# Variants of a minibinder against ribonuclease VapC

The target was ribonuclease VapC from Actinomycetes.

Target sequence: MIYLDSSALVKLIHPELETRALRSWLAARPGLSVSSALGMLEVTRALRRSDPAALPRVPGVLARVTLVPIDEPVIAAAAALSDPLLRSLGALHLATALRLGAPSLVFVSYDKRLSVAAAQERLNVAVPV

Starting binder sequence: SLSPEELEAIDRRVEEEKERMKEEVRRNTGDPEGAERFARALIEAHRAARSGDREAFDRALKEVFYYVKAGDIDLDEVFDVVLLAFQ

In silico complex, binder last:
């Protein structure tokens, strides 16, 4: 199981330096790709500002990703992550990944603070470059 | 385990953030009634999270997300308010 935060999702839709490395890394690892329903909203907002021409690609790319709903239990778990360096969206991604409970889950993020926090929670972290 | 003073500080911050985001929705959509609906839904989501009412939370959060999209609202700011329900 592979969890992708919004920074990873944006790279799959809007080509960046890391996009080829990320796609190759994912292709070598068959399995379920997962994110938060939050990732759809974040990606849409980010692309509307930076690359509106990429917006039509969002549904096709995210159709390959299972989106986990944001609900009260996820919010409670995010609030329990008392790291003062985490922003609320980062805490929600991390809480969603931790609640999946998959022993082999790999957390993929290009956000340095979130990657450090995920490693502190003992998740396997990848930053394909 | 929050004191009455801590609860009052949370309520003031929630009200301040709600009013700021309400005005942002109003500006970005040109819809003052929609901005009021957003503001109510945001407070309902905060209160439902605080009380553990999952059905009320789901209903309120869906309405919040509609206005986040329409008003181009920062999701970090929204969830800052909702997470204050837990401290």
């Amino acid at each position: 199981m592979i969890y992708l935060d919004s920074s990873a999702l944006v790279k799959l839709i809007h080509p960046e330096l890391e996009t080829r490395a990320l796609r190759s890394w994912l292709a070598a690892r068959p399995g379920l790709s997962v994110s938060s329903a939050l990732g759809m909203l974040e990606v849409t907002r980010a692309l509307r500002r930076s690359d509106p021409a990429a917006l039509p690609r969002v549904p096709g790319v995210l159709a390959r990703v299972t989106l986990v709903p944001i609900d009260e239990p996820v919010i409670a778990a995010a609030a329990a992550l008392s790291d003062p360096l985490l922003r609320s969206l980062g805490a929600l991604h991390l809480a969603t990944a931790l609640r999946l409970g998959a022993p082999s889950l790999v957390f993929v993020s290009y956000d340095k603070r979130l990657s450090v926090a995920a490693a502190q929670e003992r998740l396997n972290v990848a930053v394909p470059v | 385990s929050l004191s009455p003073e801590e609860l009052e500080a949370i309520d003031r911050r929630v009200e301040e953030e709600k009013e700021r985001m309400k005005e942002e929705v109003r500006r970005n959509t040109g819809d003052p009634e929609g901005a009021e609906r957003f503001a109510r839904a945001l407070i309902e989501a905060h209160r439902a999270a605080r009380s553990g009412d999952r059905e009320a939370f789901d209903r309120a959060l869906k309405e919040v997300f509609y206005y986040v999209k329409a008003g181009d609202i920062d999701l970090d700011e929204v969830f800052d308010v909702v997470l204050l329900a837990f401290q």

All structures and effects on binding described here were computed predictions, not laboratory measurements.

## Step 1: Leu61→Ala + Asp76→Ala

Placed in the starting binder, the first reference, Leu61→Ala + Asp76→Ala shifted predicted binding very unfavorably. Binder Leu61, in helix 3, had rested against target Ile70. Binder Asp76, in helix 4, had formed a salt bridge with target Arg87 and hydrogen bonds to the backbone of Ser88 and Leu89. The variant could not be placed reliably, and the effects of the two mutations could not be separated.

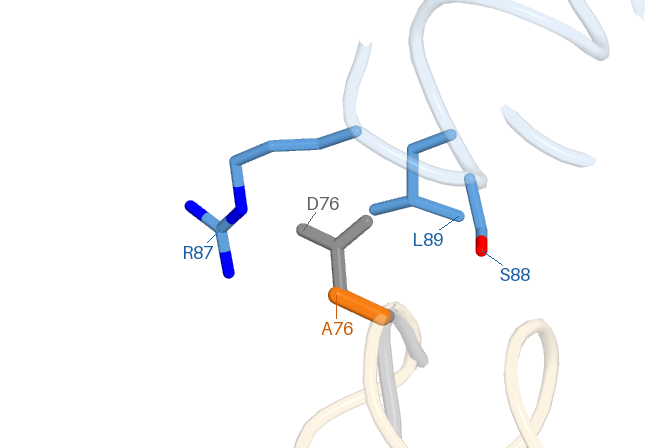
Asp76→Ala overlaid on the reference pose, with the old side chain gray, the new one orange and target Arg87, Ser88 and Leu89 blue. Throughout, dashed lines are the polar contacts of just the one model drawn; the description keeps to bonds found in a majority of the models.

## Step 2: Val68→Ala

The Val68→Ala variant's predicted engagement with the target faded sharply. Binder Val68, in helix 3, had made no persistent target contact, yet the variant lacked a dependable binding mode. The contacts did not explain the loss.

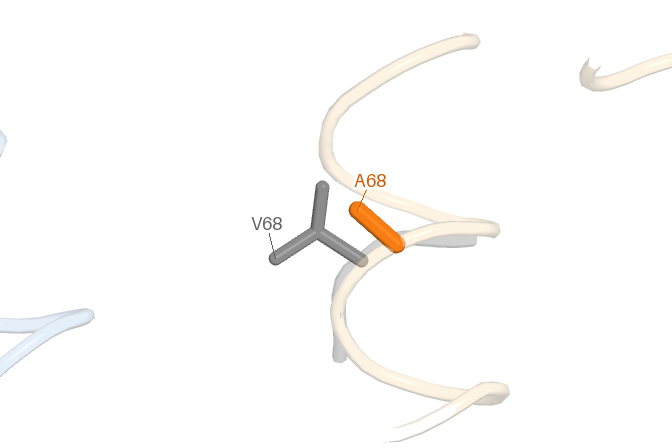
Val68→Ala overlaid on the reference pose, with no target residue close enough to draw.

## Step 3: Ile73→Leu

Built from the reference, the Ile73→Leu variant was predicted to be the weaker binder. Binder Ile73, in the loop between helices 3 and 4, had only grazed target Arg45, and the variant's placement was uncertain. The β-branched isoleucine may have helped shape the loop.

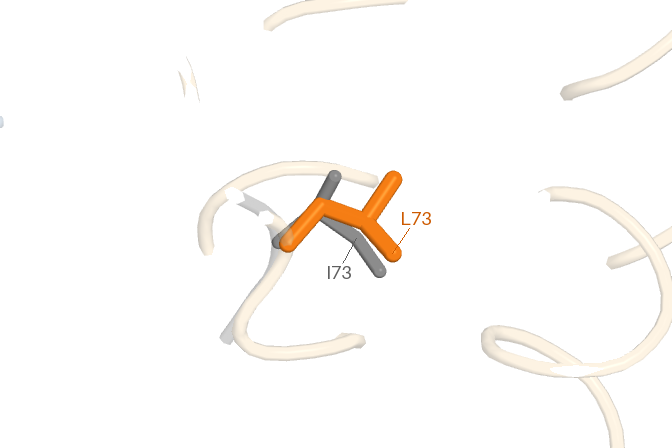
Ile73→Leu, with no target residue close enough to draw.

## Step 4: Lys69→Asp

Lys69→Asp shifted predicted binding very favorably, and the variant became the reference. Binder Lys69, in helix 3, had lacked a stable partner, whereas aspartate formed a salt bridge with target Arg48. The charge reversal probably suited the cluster of target Arg45, Arg48 and Arg49. Binder Val68 also gained a backbone hydrogen bond to target Arg45, and binder Phe79 a contact with target Leu89.

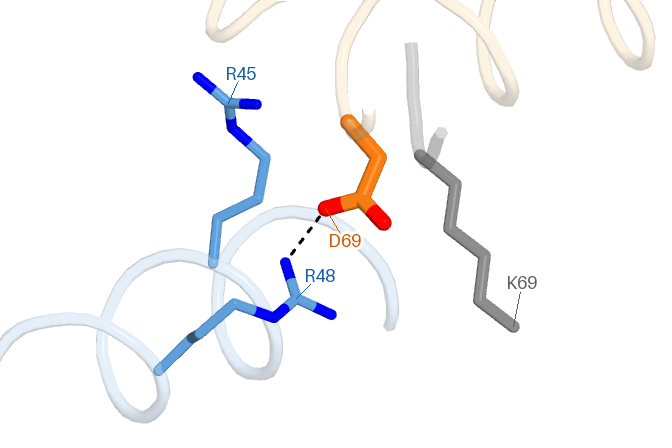
Lys69→Asp with target Arg45 and Arg48.

## Step 5: Asp80→Thr

With Asp80→Thr, modelled engagement with the target weakened. Both side chains at this helix 4 position hydrogen-bonded to target Ser88, so the local contact did not explain the decline. Elsewhere, binder Asp72 lost a salt bridge with target Arg49, which may have contributed.

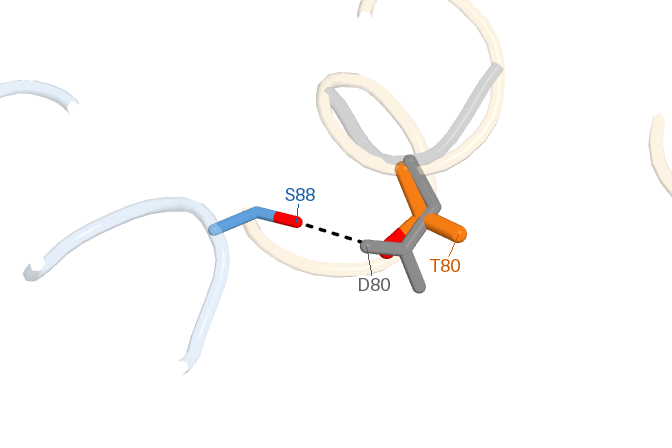
Asp80→Thr with target Ser88.

## Step 6: Leu75→Ile

The Leu75→Ile variant was predicted to bind much more weakly than the reference. Binder Leu75, in helix 4, had lain against target Leu41 and Leu89. Isoleucine kept both contacts and added target Arg45, so no missing contact accounted for the result. Branching closer to the backbone may have fitted the helix or this hydrophobic patch poorly.

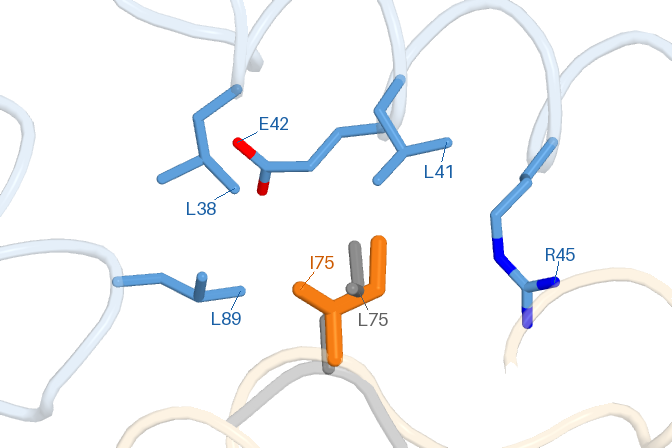
Leu75→Ile with target Leu38, Leu41, Glu42, Arg45 and Leu89.

## Step 7: Asp76→Glu

Asp76→Glu moved predicted binding in a favorable direction and was carried into the reference. Glutamate preserved the salt bridge with target Arg87 and the hydrogen bonds to the backbone of Ser88 and Leu89, and added packing against Ser88. Binder Arg54 gained packing against target Glu72, while binder Asp58 met target Asp71 and hydrogen-bonded to the Glu72 backbone. The extra methylene may have let the binder settle more fully across the site.

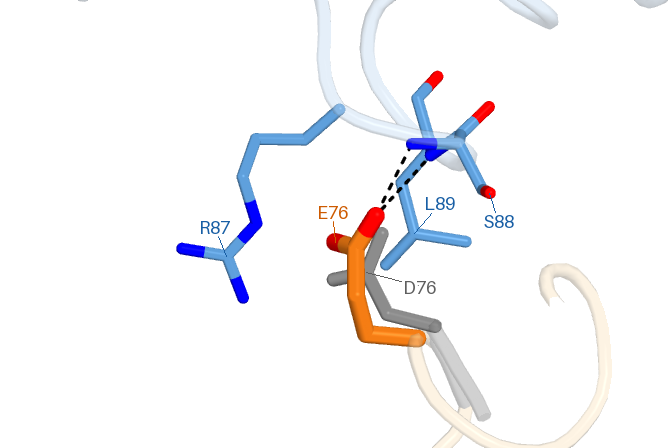
Asp76→Glu with target Arg87, Ser88 and Leu89.

## Step 8: Glu76→Trp

The Glu76→Trp variant's computed engagement fell steeply, and no reliable pose emerged. Tryptophan lacked the carboxylate that had paired with target Arg87 and accepted hydrogen bonds from the backbone of Ser88 and Leu89. Its bulk was probably also hard to accommodate.

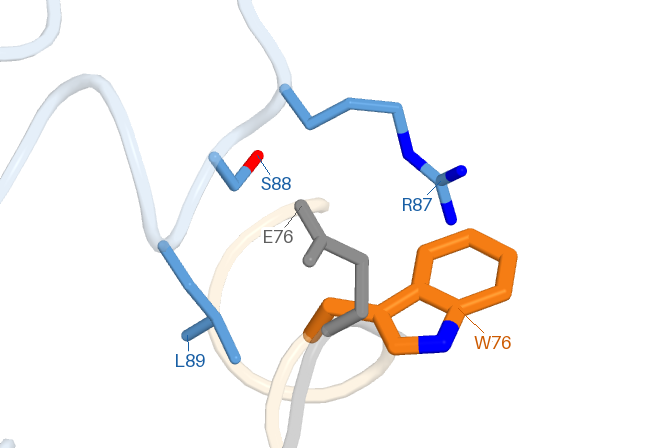
Glu76→Trp overlaid on the reference pose, with target Arg87, Ser88 and Leu89.

## Step 9: Phe65→Tyr + Glu76→Asp

The Phe65→Tyr + Glu76→Asp variant was a weaker predicted binder than the reference. Binder residue 65, in helix 3, exchanged contact with target Ile70 for Leu41, and residue 76 lost its packing against target Ser88. New contacts, including a salt bridge from binder Asp74 to target Arg87, did not compensate. The decline was consistent with reversing step 7, leaving tyrosine's own effect unresolved.

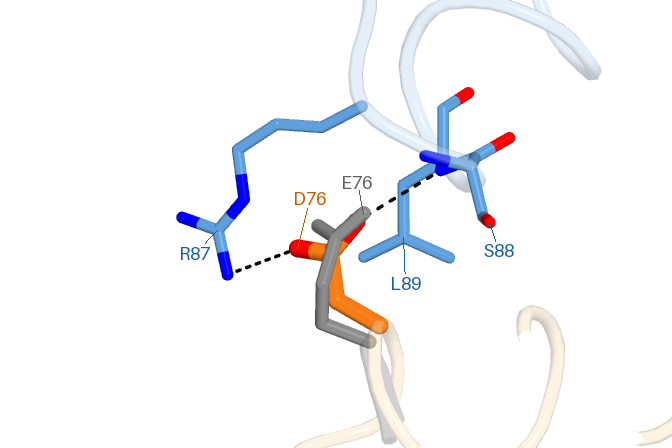
Glu76→Asp with target Arg87, Ser88 and Leu89.

## Step 10: Val68→Ala

Val68→Ala, placed in the reference carrying Asp69 and Glu76, left predicted binding about where it was. The backbone hydrogen bond to target Arg45 gave way to a marginal contact, and binder Leu75 lost contact with target Glu42. The contrast with step 2 suggested that the intervening mutations had made the interface more tolerant of alanine here.

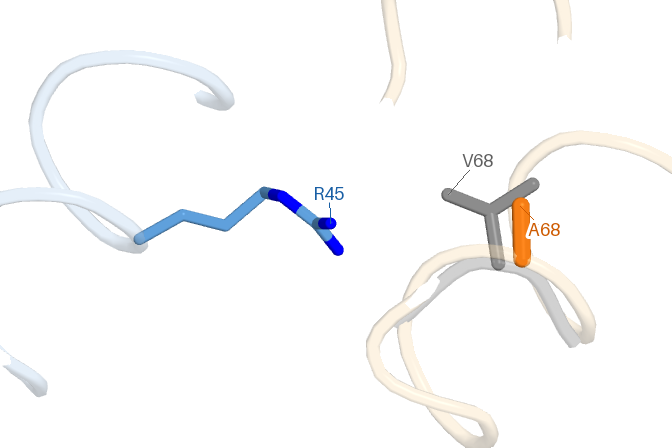
Val68→Ala with target Arg45.

## Step 11: Asp58→Glu + Asp80→Asn

With Asp58→Glu + Asp80→Asn, predicted engagement dropped greatly. Binder Asp58, in helix 3, had contacted target Asp71 and hydrogen-bonded to the Glu72 backbone, whereas the longer glutamate only brushed Asp71. Binder Asn80 retained the hydrogen bond to target Ser88. The visible disruption was greater at position 58, but neither mutation was tested alone.

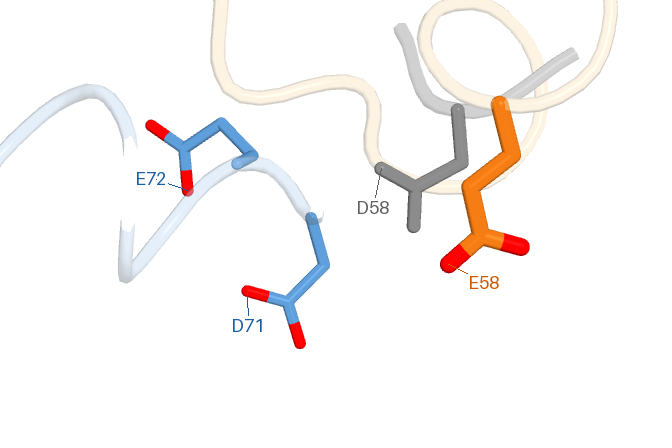
Asp58→Glu with target Asp71 and Glu72.

## Step 12: Val68→Lys

Built from the reference, the Val68→Lys variant was modelled as a far weaker binder. Its backbone hydrogen bond to target Arg45 disappeared, as did binder Asp58's hydrogen bond to target Glu72 and binder Leu61's contact with target Ile75. Alanine had lost the same Arg45 bond without penalty in this background, so lysine's length or positive charge was the likelier cause.

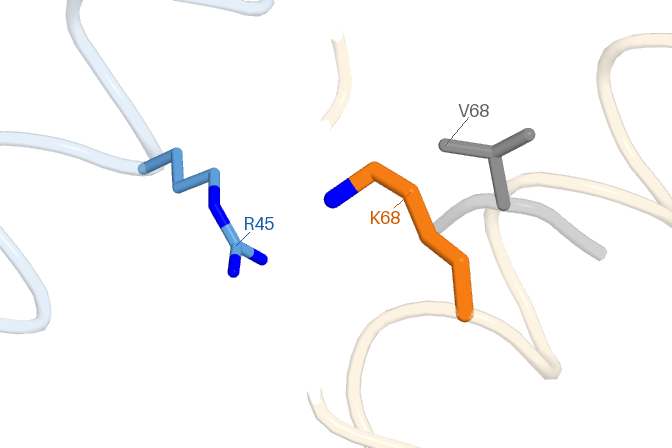
Val68→Lys with target Arg45.

## Step 13: Phe86→Asn

Phe86→Asn caused a large unfavorable shift in predicted binding. Binder Phe86, near the end of helix 4, had covered Glu72, Ile75, Ala76 and Ala79 along a target helix, of which asparagine reached only Ile75. The small alanines probably left a shallow hydrophobic surface better suited to a broad ring than to a short polar amide.

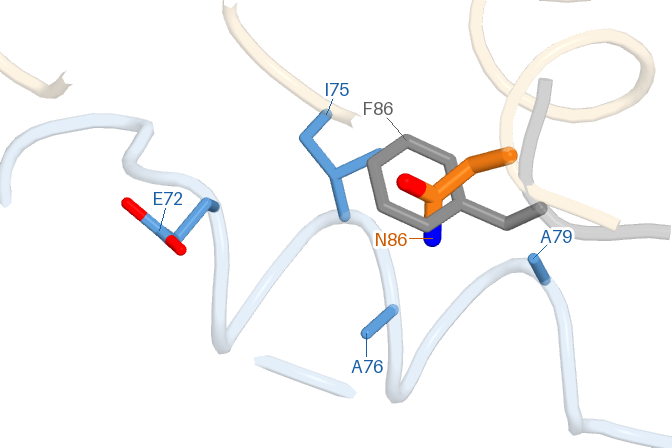
Phe86→Asn with target Glu72, Ile75, Ala76 and Ala79.

## Step 14: Asp72→Tyr

The Asp72→Tyr variant's expected engagement diminished sharply. Binder loop residue Asp72 had formed salt bridges with target Arg45 and Arg49, while tyrosine found no lasting partner. Neighboring binder Ile73 also lost its backbone hydrogen bond to target Arg45. As in step 4, the arginine cluster appeared to favor an acidic partner.

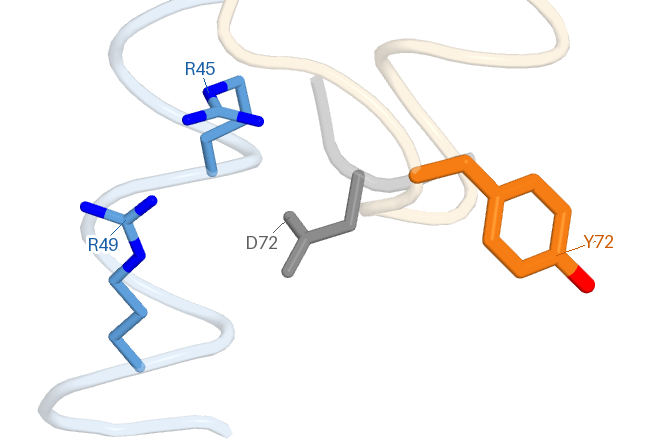
Asp72→Tyr with target Arg45 and Arg49.

## Step 15: Phe65→Ser + Ile73→Lys

The Phe65→Ser + Ile73→Lys variant was predicted to bind far less strongly than the reference and had no well-defined pose. Binder Phe65 had contacted target Ile70, and the backbone of binder Ile73 had bonded to target Arg45. Lost hydrophobic surface, added positive charge near the arginines, or both could have been responsible.

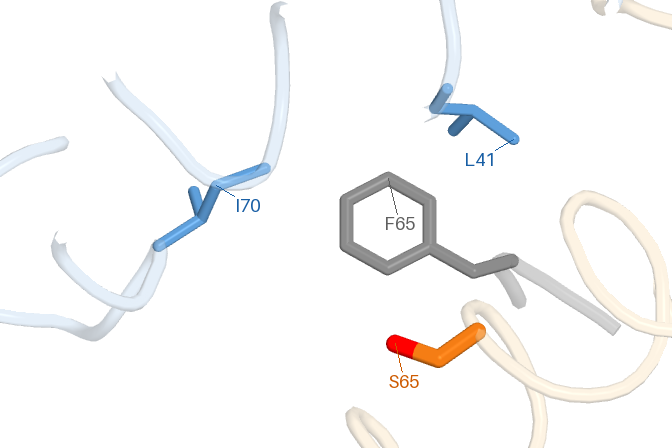
Phe65→Ser overlaid on the reference pose, with target Leu41 and Ile70.

## Step 16: Val82→Asn

Val82→Asn, introduced into the reference, strongly impaired predicted binding. Binder Val82, in helix 4, had sat against target Ile75, and the variant could not be positioned with confidence. Burying an amide against that hydrocarbon side chain was probably costly.

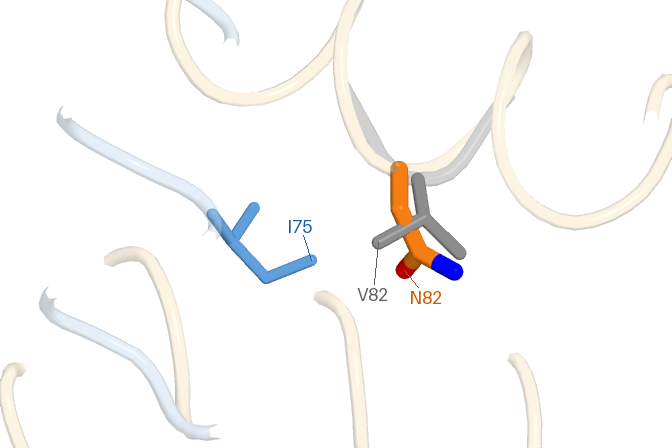
Val82→Asn with target Ile75.

## Step 17: Leu61→Phe

The Leu61→Phe variant's predicted engagement intensified, and it became the reference. Phenylalanine touched target Ile70 and Ile75, as leucine had, and its larger ring may have filled the space against them more completely. The gain came despite the loss of the salt bridges from binder Asp69 and Asp72 to target Arg48 and Arg49, respectively.

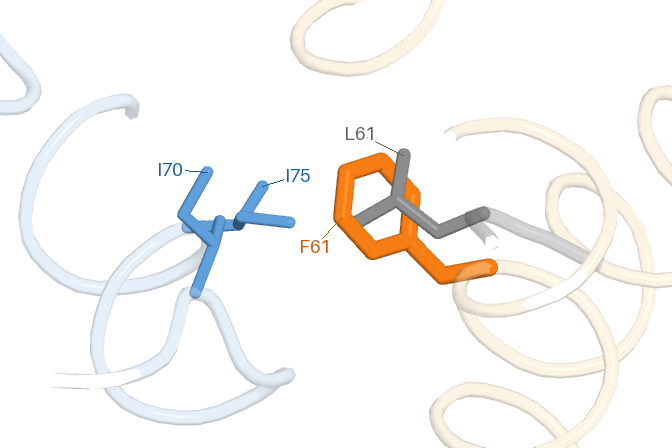
Leu61→Phe with target Ile70 and Ile75.

## Step 18: Phe79→Ile + Phe86→Asn

Built from the new reference, the Phe79→Ile + Phe86→Asn variant was a much weaker predicted binder. Binder residue 79, in helix 4, kept target Leu89 and Leu92 but traded Ile70 for Ser88. Binder Asn86 again reached only target Ile75, and binder Arg54 lost its salt bridge with target Glu72. Because Phe86→Asn alone had been very damaging, the effect of Phe79→Ile remained unknown.

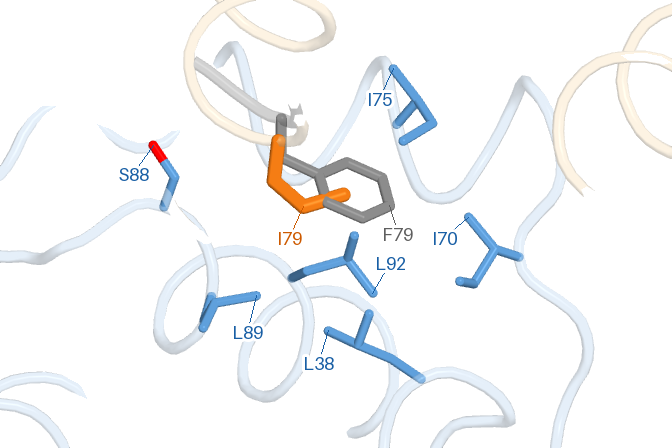
Phe79→Ile with target Leu38, Ile70, Ile75, Ser88, Leu89 and Leu92.

## Step 19: Phe65→Leu + Val68→Ala

Phe65→Leu + Val68→Ala shifted predicted binding favorably, and both mutations were kept. Binder Leu65 only skimmed target Leu41 and Ile70, against which phenylalanine had packed, and binder Ala68 lacked the backbone hydrogen bond to target Arg45. However, binder Asp69 gained salt bridges with target Arg45 and Arg48, and binder Phe79 reached target Leu38. The smaller side chains may together have let their neighbors approach more closely, though neither could be credited alone.

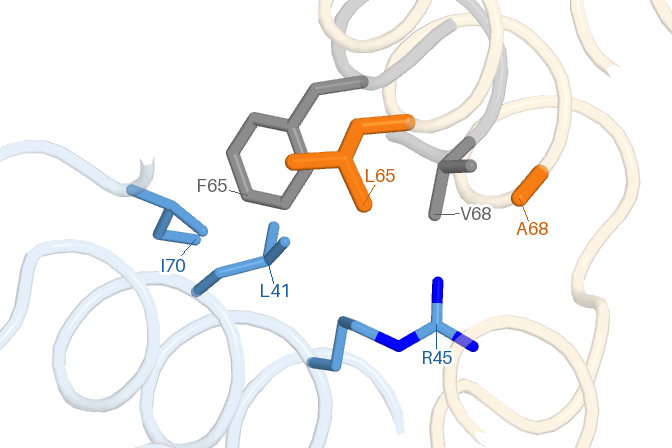
Phe65→Leu + Val68→Ala with target Leu41, Arg45 and Ile70.

## Final design: Leu61→Phe + Phe65→Leu + Val68→Ala + Lys69→Asp + Asp76→Glu

The step 19 variant was the best overall, with a confidently modelled interface and far better predicted binding than the start.

Final binder sequence: SLSPEELEAIDRRVEEEKERMKEEVRRNTGDPEGAERFARALIEAHRAARSGDREAFDRAFKEVLYYADAGDIDLEEVFDVVLLAFQ

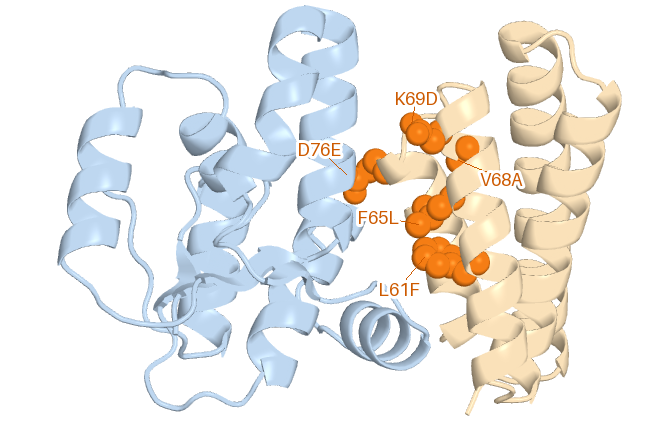
The final complex, with the target pale blue, the binder pale orange and side chains that differ from the start as orange spheres.

## What the predictions favored

The predictions favored a hydrophobic face on binder helices 3 and 4. Binder Phe57, Phe61, Val82 and Phe86 gathered around target Ile75, while binder Leu75 and Phe79 covered the patch containing target Leu38, Leu41 and Leu89. Aromatic rings were preferred at binder positions 61 and 86, and the smaller Leu65 and Ala68 helped as a pair in the presence of Phe61.

Around this face, the predictions favored acidic side chains. Binder Asp69 and Asp72 met target Arg45, Arg48 and Arg49, and glutamate outperformed aspartate at binder position 76 against target Arg87, Ser88 and Leu89. Binder Asp80 bonded to target Ser88, while binder Asp58 and the basic Arg54 engaged target Glu72.

The predictions disfavored asparagine at binder positions 82 and 86, lysine at 68 and 69 near the target's arginines, and aromatic replacements for the acids at 72 and 76. Even Leu75→Ile, Ile73→Leu and Asp80→Thr reduced predicted binding, so similar size or chemistry did not ensure that a mutation was tolerated.